# Reshaping a helical minibinder against a Micromonospora addiction module component

The starting design is a 92-residue minibinder with four helices, set against an addiction module component from Micromonospora. All structures and outcomes here are computed, and none comes from a binding experiment.

Target: MKVHDPSSQAMQKDYEISDIERLMGKRDWKNYDEVISWLKKEGDEDRRFTPGEVQHMIDDLSRARDKRMDFVRDPEQLYQKLKSSR

Starting binder: SVEEEIRREAEEVIEEEIRGLPEEARRKIRRIFRMAVEVVLGFKASLPGKLLAYALFIQGASKKIKSPRDRRVMRRIFKRLLRVFARILRAA

Here is the predicted structure of the unmutated complex.
């Protein structure tokens, strides 16, 4: 049972930023399906995200895609949907 | 509230970073990042999911911004706001 991950905590802020920037630099993402597929195959390959974080990302993007809230395809349209649903 | 704190800190970052740009560039970048703040606040998701959605939103919104100067400013704001979101939302 894993209770602590000291190396993860020490690097967590810089680690999260670096991983997000790295994801953005890998390719010009076309839709959430591409990002989800990558997360399933390689999301924790470098051990930059925990398996739980990867699964949360997959679940969150999947839910957004199912509701047609795909930020990559049309960020302005999605912003309007979020604004009107508040 | 958490939302007021995020909006306040985001505005400070945005205005500081765009201060040296021409008015048209300032308007465009300000609008993009204000939308991004509202995406983060309105997108119901885990913290990692919110941060990823923020990054994907900025990637999409920045495609129309061609100026290397403007893109450098946007990258700085992106990184700073990522830290703001992570810090405040993790504490909440």
């Amino acid at each position: 049972m894993k209770v602590h991950d000291p190396s993860s905590q020490a690097m967590q802020k810089d680690y999260e930023i670096s991983d997000i920037e790295r994801l953005m630099g890998k390719r010009d993402w076309k839709n959430y399906d591409e990002v989800i597929s990558w997360l399933k195959k390689e999301g924790d390959e470098d051990r930059r995200f925990t398996p739980g974080e990867v699964q949360h990302m997959i679940d969150d993007l999947s839910r957004a895609r199912d509701k047609r809230m795909d930020f990559v395809r049309d960020p302005e349209q999605l912003y309007q949907k979020l604004k009107s649903s508040r | 509230s958490v939302e007021e704190e995020i909006r306040r800190e985001a505005e400070e970052v945005i205005e500081e970073e765009i201060r040296g740009l021409p008015e048209e560039a300032r308007r465009k970048i300000r609008r993009i990042f204000r939308m991004a703040v509202e995406v983060v606040l309105g997108f119901k998701a885990s913290l990692p999911g919110k941060l990823l959605a923020y990054a994907l939103f900025i990637q999409g919104a920045s495609k129309k911004i061609k100026s290397p100067r403007d893109r450098r400013v946007m990258r700085r704001i992106f990184k700073r706001l990522l830290r703001v979101f992570a810090r405040i939302l993790r504490a909440a």

The binder's helix 3 lies on a largely hydrophobic surface, with Leu56 among the target's Met24, Trp29, Tyr32 and Val35. Helix 2 meets the target around Tyr79, the intervening loop crosses target Asp60, and helix 4 runs along target Ile17 and Ile20.

Each step mutates the parent, the best design so far, and is judged against it. Mutated positions always belong to the binder.

## Step 1: E3Q+R83S+R87N

What happens when three charged residues become neutral?

Prediction: The change is deleterious, and the parent stays. The variant cannot be placed reliably on the target. Only Arg83, in helix 4, had a steady contact, against target Ile17, which serine may be too short to reach.

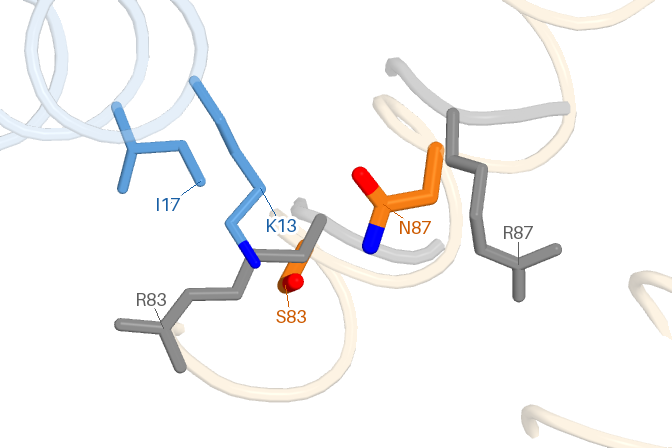
R83S and R87N near target Lys13 and Ile17, with old side chains gray, new ones orange and target residues blue. In every panel, a dashed line is a polar contact in that particular model; only those that persist from model to model count as bonds in the text.

## Step 2: F43I+L56F+R87V

Does moving an aromatic ring from the loop to helix 3 help?

Prediction: The modelled interface deteriorates sharply, leaving no dependable pose. Isoleucine replaces the ring lying against target Asp60, Ala64 and Phe71, while phenylalanine may crowd Leu56's pocket. The parent is kept.

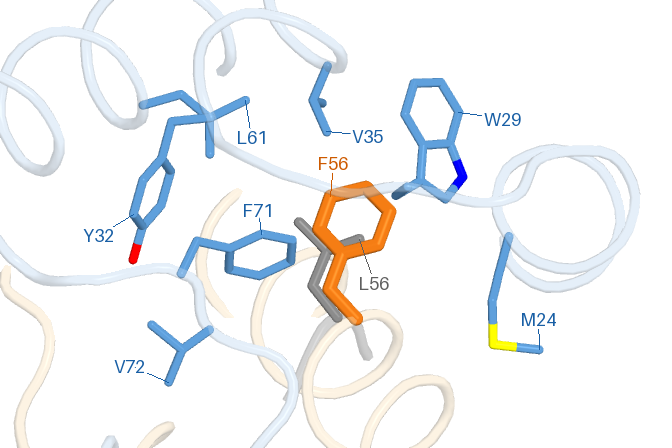
L56F among target Met24, Trp29, Tyr32 and Val35.

## Step 3: L52H+L56D+K79E

How do polar replacements for two leucines fare alongside a charge reversal?

Prediction: They are strongly deleterious and are dropped. No clear binding mode emerges. Leu52 covered target Met57 and Leu61, and burying histidine and aspartate on this greasy face is probably costly. Glu79 would also face the like-charged target Glu21.

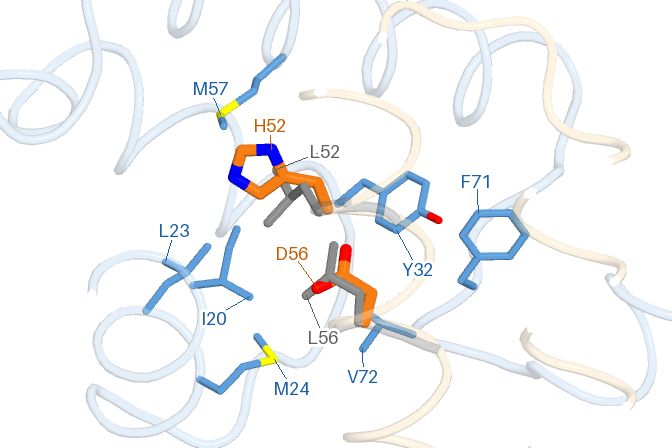
L56D and L52H, overlaid on the parent's pose, near target Met24, Tyr32 and Met57.

## Step 4: K63E+F78D+R90M

What if helices 3 and 4 become more negative?

Prediction: This is expected to reduce affinity greatly, so the parent stands. Docking becomes uncertain. Lys63 and Arg90 formed salt bridges with target Asp28 and Glu16, which neither replacement can make. Phe78 only grazed the target and may instead support the binder's fold.

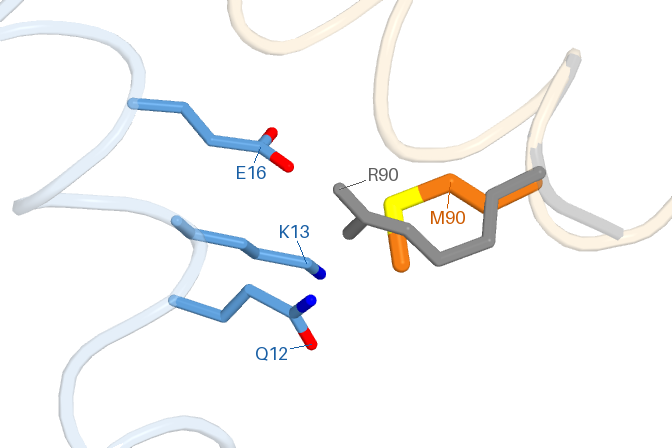
R90M, overlaid on the parent's pose, near target Lys13 and Glu16.

## Step 5: R31K+L51V+F57I

Are substitutions within chemical families tolerated?

Prediction: The set is highly deleterious and is discarded. Arg31 paired with target Glu76, Leu51 brushed target Ile20, and Phe57 rested on target Pro75. Each replacement is smaller, so lost reach might explain why the model finds no settled arrangement.

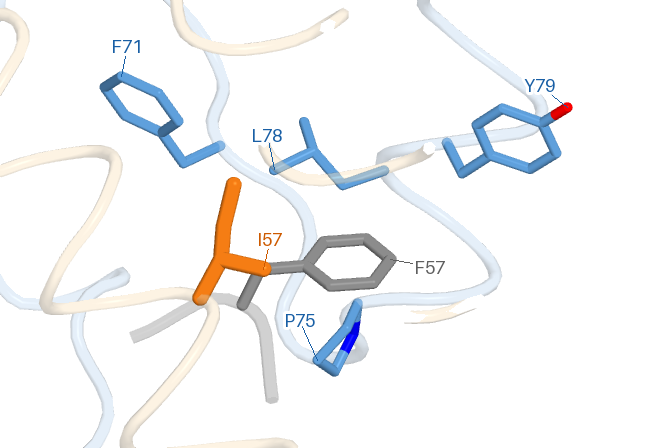
F57I beside target Phe71, Pro75 and Leu78.

## Step 6: A45V+L56E

What do a branched loop residue and an acid in helix 3 do?

Prediction: The modelled interface deteriorates badly, and neither is retained. The binder's position becomes unclear. Glutamate brings charge into Leu56's hydrophobic pocket, and valine adds bulk where Ala45 met target Asp60.

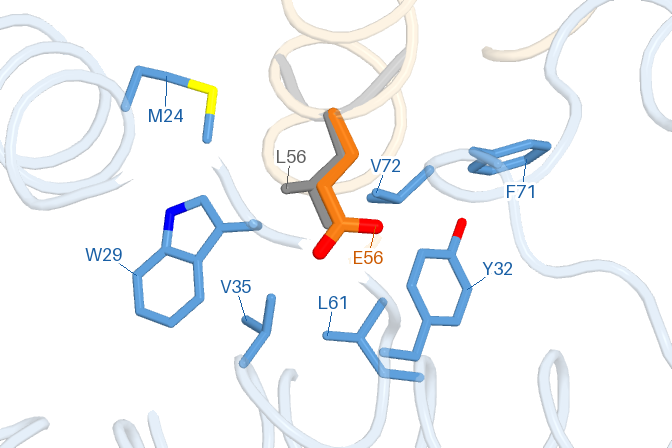
L56E, overlaid on the parent's pose, among target Met24, Trp29 and Val35.

## Step 7: M35K+G42Q+A53I

How does the design respond to a new charge and two larger side chains?

Prediction: The combination is strongly beneficial and becomes the parent. In helix 2, Lys35 keeps methionine's packing against target Glu76 and Tyr79 and adds a salt bridge to that glutamate. Ile53 reaches target Tyr32, where alanine touched target Phe71, while Gln42 only skims target Leu82. Charge pairing and fuller packing may both contribute.

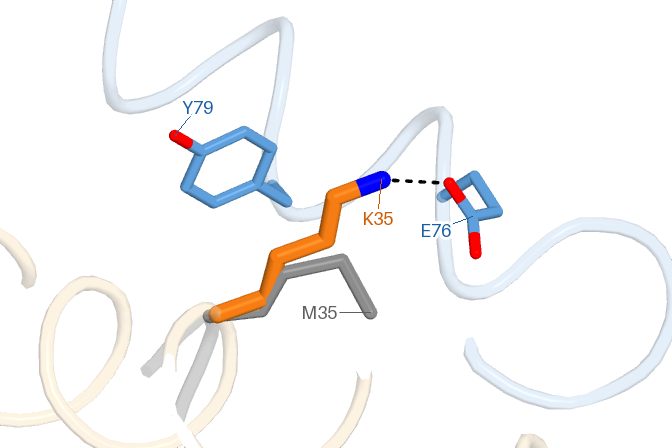
M35K beside target Glu76 and Tyr79.

## Step 8: L56E+A61L

What happens when glutamate at 56 is paired with leucine at 61?

Prediction: Affinity is expected to fall steeply, and the parent remains. No convincing complex forms. Ala61 lay at the edge of target Pro75, and enlarging it does not offset what is probably an unfavorable buried charge at 56.

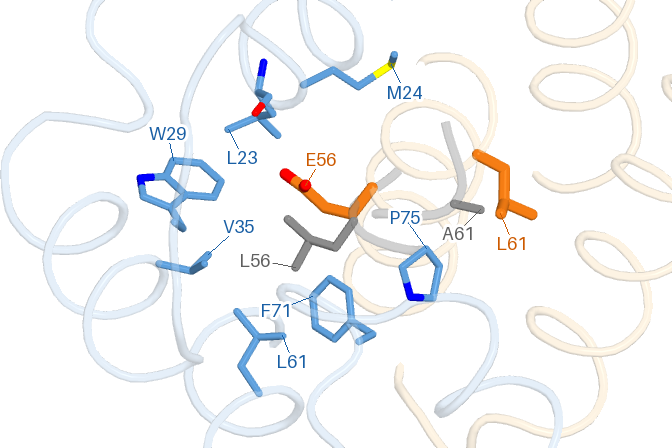
L56E and A61L near target Trp29, Val35 and Pro75.

## Step 9: E38S+Q42A+A55L

Can helix 2 shed bulk while helix 3 gains it?

Prediction: The trade is severely deleterious and is rejected. The pose is left unresolved. Serine gives up Glu38's reach toward target Tyr79, and leucine may not fit where Ala55 meets target Met24. Gln42 had little contact to lose.

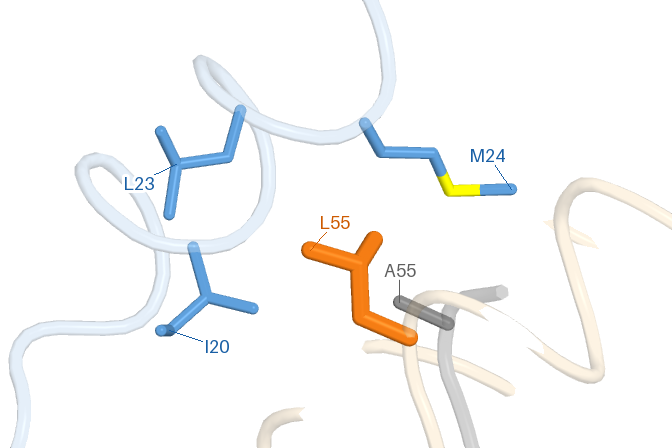
A55L near target Ile20, Leu23 and Met24.

## Step 10: R31E+K35M+Q59N

What follows from restoring Met35, reversing a charge and shortening an amide?

Prediction: The modelled interface deteriorates, so the parent holds. Met35 keeps target Tyr79 but loses the salt bridge to target Glu76. Asn59 still touches target Met24 but lacks glutamine's hydrogen bonds to target Asp28 and the Trp29 backbone. Position 31 makes no steady contact in either design.

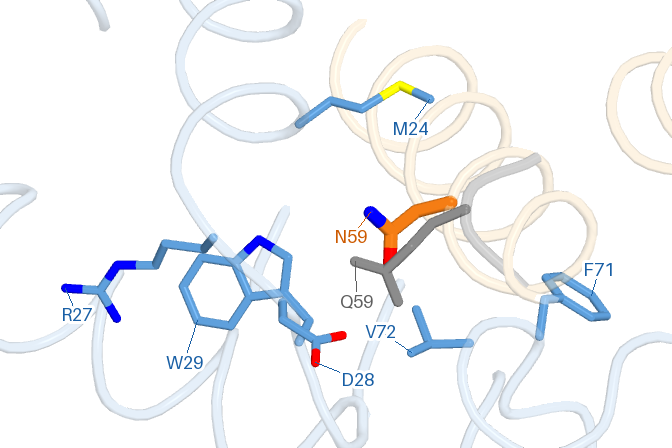
Q59N near target Met24, Asp28 and Trp29.

## Step 11: V39Y+A55V+L56F

Is there room for three bulkier side chains?

Prediction: They are expected to reduce affinity substantially and are set aside. Val39 already nestled against target Leu78, Tyr79 and Leu82, and Ala55 and Leu56 were also packed. Overcrowding could explain the lack of a credible pose.

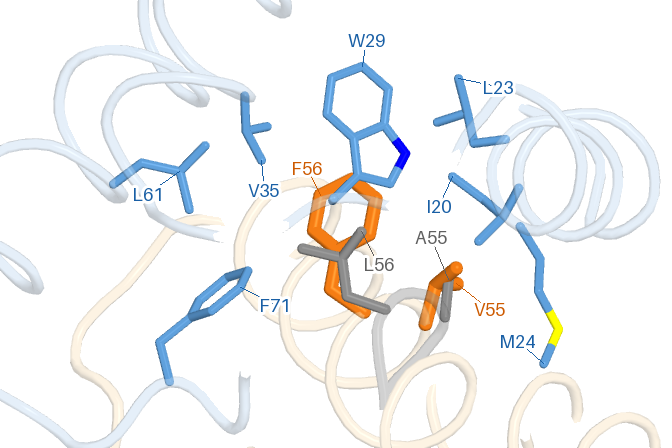
L56F and A55V near target Met24, Trp29 and Val35.

## Step 12: F43K+K44H+L82F

How do two loop mutations combine with an aromatic in helix 4?

Prediction: The result is deleterious, and the parent is unchanged. Lys43 loses phenylalanine's packing on target Asp60, Ala64, Met69 and Leu82. His44 preserves the backbone hydrogen bond to target Arg63, and the binder's Phe82 still covers target Ile17 and Ile20. The binder shifts, gaining target Tyr15 but losing helix 2 contacts with target Tyr79.

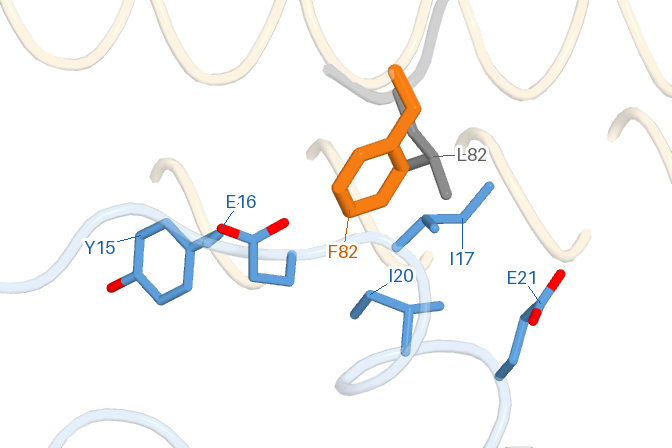
L82F beside target Glu16, Ile17 and Ile20.

## Step 13: P48E+F57W

What do an acid and a larger ring bring to helix 3?

Prediction: The modelled interface deteriorates markedly, and both are dropped. Pro48 sat against target Phe49 and Met57. Glu48 gains a hydrogen bond to target His56 but lies near target Glu53, suggesting repulsion. Trp57 keeps the contact with target Pro75, while binder Ile53 loses target Tyr32.

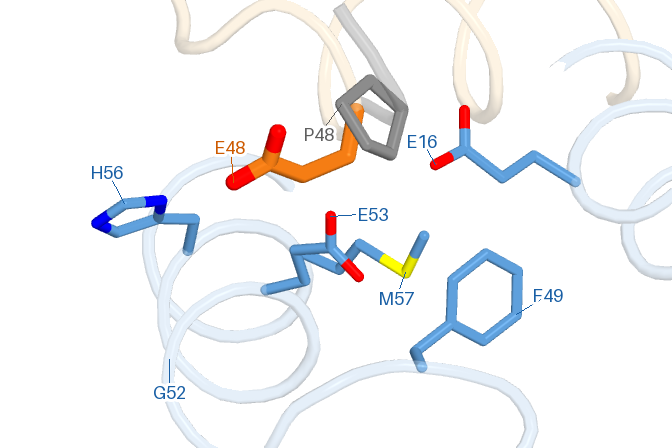
P48E near target Glu53, His56 and Met57.

## Step 14: F43Y+G49A+L56T

Does adding two hydroxyls and a methyl help?

Prediction: It is very deleterious and is not kept. Placement becomes unreliable. Threonine probably underfills Leu56's pocket, tyrosine adds polarity to Phe43's packing site, and alanine takes up space near target Met57 and Asp60.

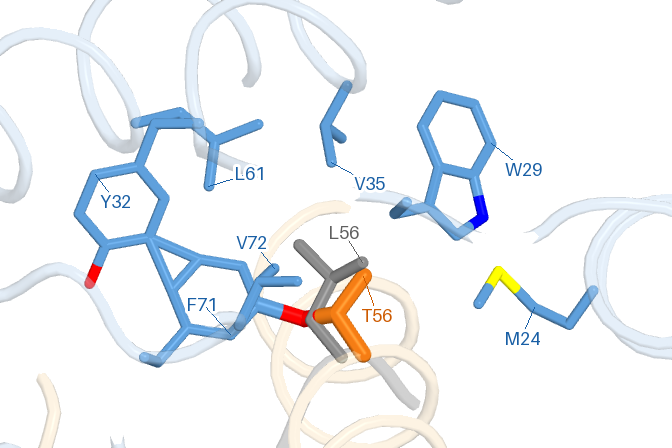
L56T among target Trp29, Tyr32, Val35 and Phe71.

## Step 15: A45G+A86R

What if one alanine shrinks and another becomes arginine?

Prediction: The pair is expected to enhance affinity and forms the new parent. In helix 4, alanine touched target Ile17, whereas the binder's Arg86 reaches target Glu16 for a salt bridge. Gly45 loosens its contact with target Asp60 but may let the loop relax. Binder Gln59 also gains hydrogen bonds to the target backbone at Met24 and Arg27.

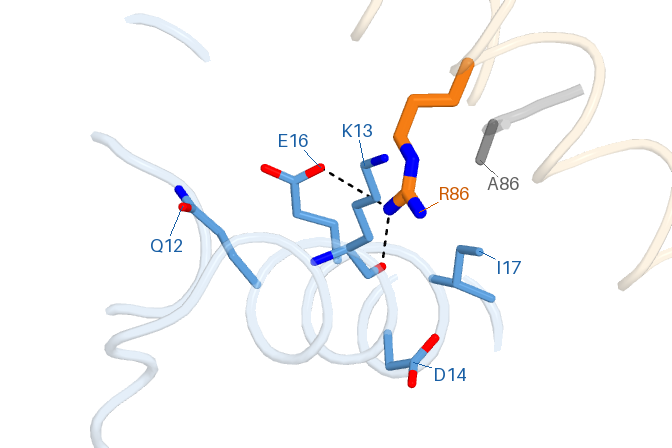
A86R near target Asp14, Glu16 and Ile17.

## Step 16: I53A+K79Q+L82K

How does restoring Ala53 fare with two mutations in helix 4?

Prediction: The modelled interface deteriorates greatly, with no trustworthy pose, and the parent stays. Alanine removes Ile53's bulk beside target Tyr32 and Leu61. Lys82 puts charge against target Ile17 and Ile20, and Gln79 removes a positive charge near target Glu21.

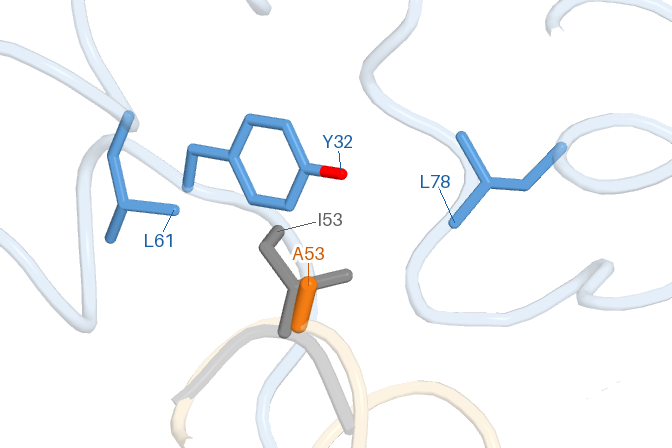
I53A, overlaid on the parent's pose, near target Tyr32, Leu61 and Leu78.

## Step 17: V37P+P68E+R72E

What comes of moving a proline and adding two glutamates?

Prediction: The set is beneficial and takes over as parent. None of these positions touches the target steadily, before or after, so their contacts do not explain the gain. Proline may bend helix 2, where Glu38, Val39 and Gln42 now pack against target Lys83, Leu78 and Leu82, respectively.

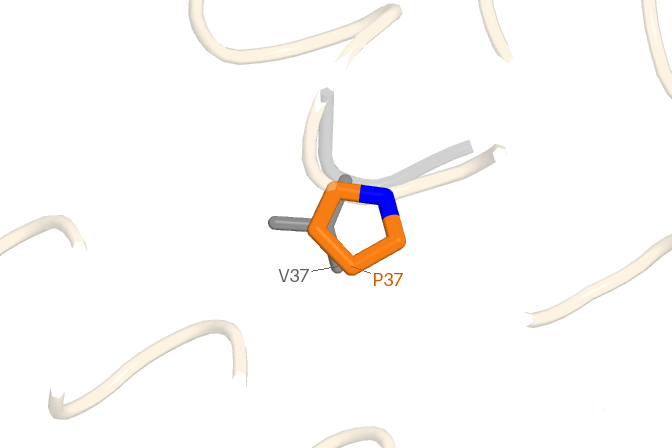
V37P, with no target residue close enough to be drawn.

## Step 18: E38D+L52Y+A55G

Do a shorter acid, a tyrosine and a glycine suit this parent?

Prediction: They are expected to reduce affinity heavily and are discarded. The complex is poorly defined. Aspartate may fall short of Glu38's salt bridge to target Arg86, tyrosine may crowd target Met57 and Leu61, and glycine removes the methyl against target Met24.

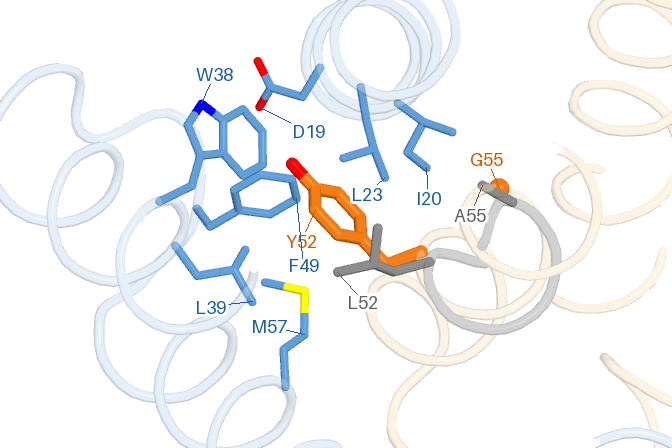
L52Y and A55G near target Ile20, Leu23 and Met57.

## Step 19: R7E+L56F+K79H

How does Phe56 fare with a charge reversal and a histidine?

Prediction: The combination is strongly deleterious, so the parent is retained. Glu7, in helix 1, removes a like-charge encounter with target Arg86, and His79 hydrogen-bonds to target Glu21, which lysine packed against. However, Phe56 keeps target Trp29 and Val35 while losing target Met24, Tyr32 and Phe71, suggesting a poor fit.

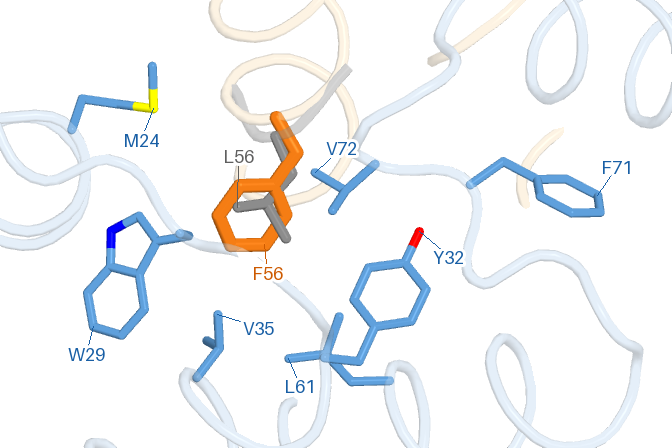
L56F among target Met24, Trp29, Tyr32, Val35 and Phe71.

## The final design

The best design comes from step 17 and carries M35K+V37P+G42Q+A45G+A53I+P68E+R72E+A86R. It has a confidently modelled interface and is predicted to bind far better than the start.

Final binder: SVEEEIRREAEEVIEEEIRGLPEEARRKIRRIFRKAPEVVLQFKGSLPGKLLIYALFIQGASKKIKSERDREVMRRIFKRLLRVFRRILRAA

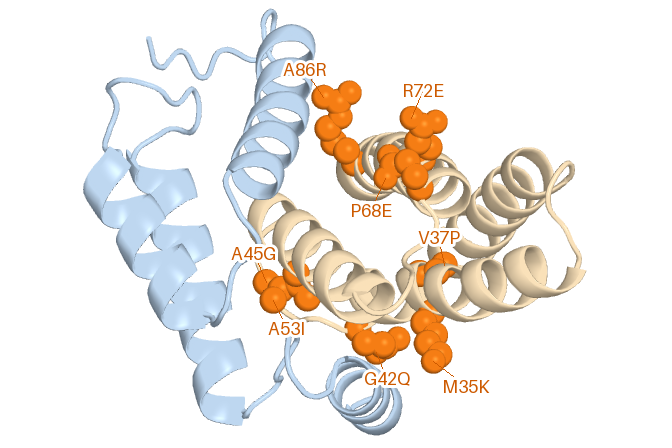
The final complex, with the target pale blue, the binder pale orange and side chains that differ from the start as orange spheres.

## What this target wants from a binder

Mutations always came in groups, so individual preferences are inferences. The predictions favor a closely fitted hydrophobic helix 3: Leu56 in the pocket around target Trp29, supported by Leu52, Ile53, a small Ala55 and Phe57. Binder Val39, Phe43 and Leu82 extend that packing, while Lys44's backbone and Ser46 hydrogen-bond to target Arg63 and Asp60.

Around the edge, they favor long polar side chains: Lys35 for target Glu76, Glu38 for target Arg86, and Gln59 for the target's Trp29 backbone. Arginines at binder positions 83 and 86 suit the acidic flank, pairing with target Glu21 and Asp14 in the final model.

The predictions argue against acidic, small polar or aromatic residues at binder position 56, resizing Ala55, charge at 43 or 82, and an acid at 48 beside target Glu53.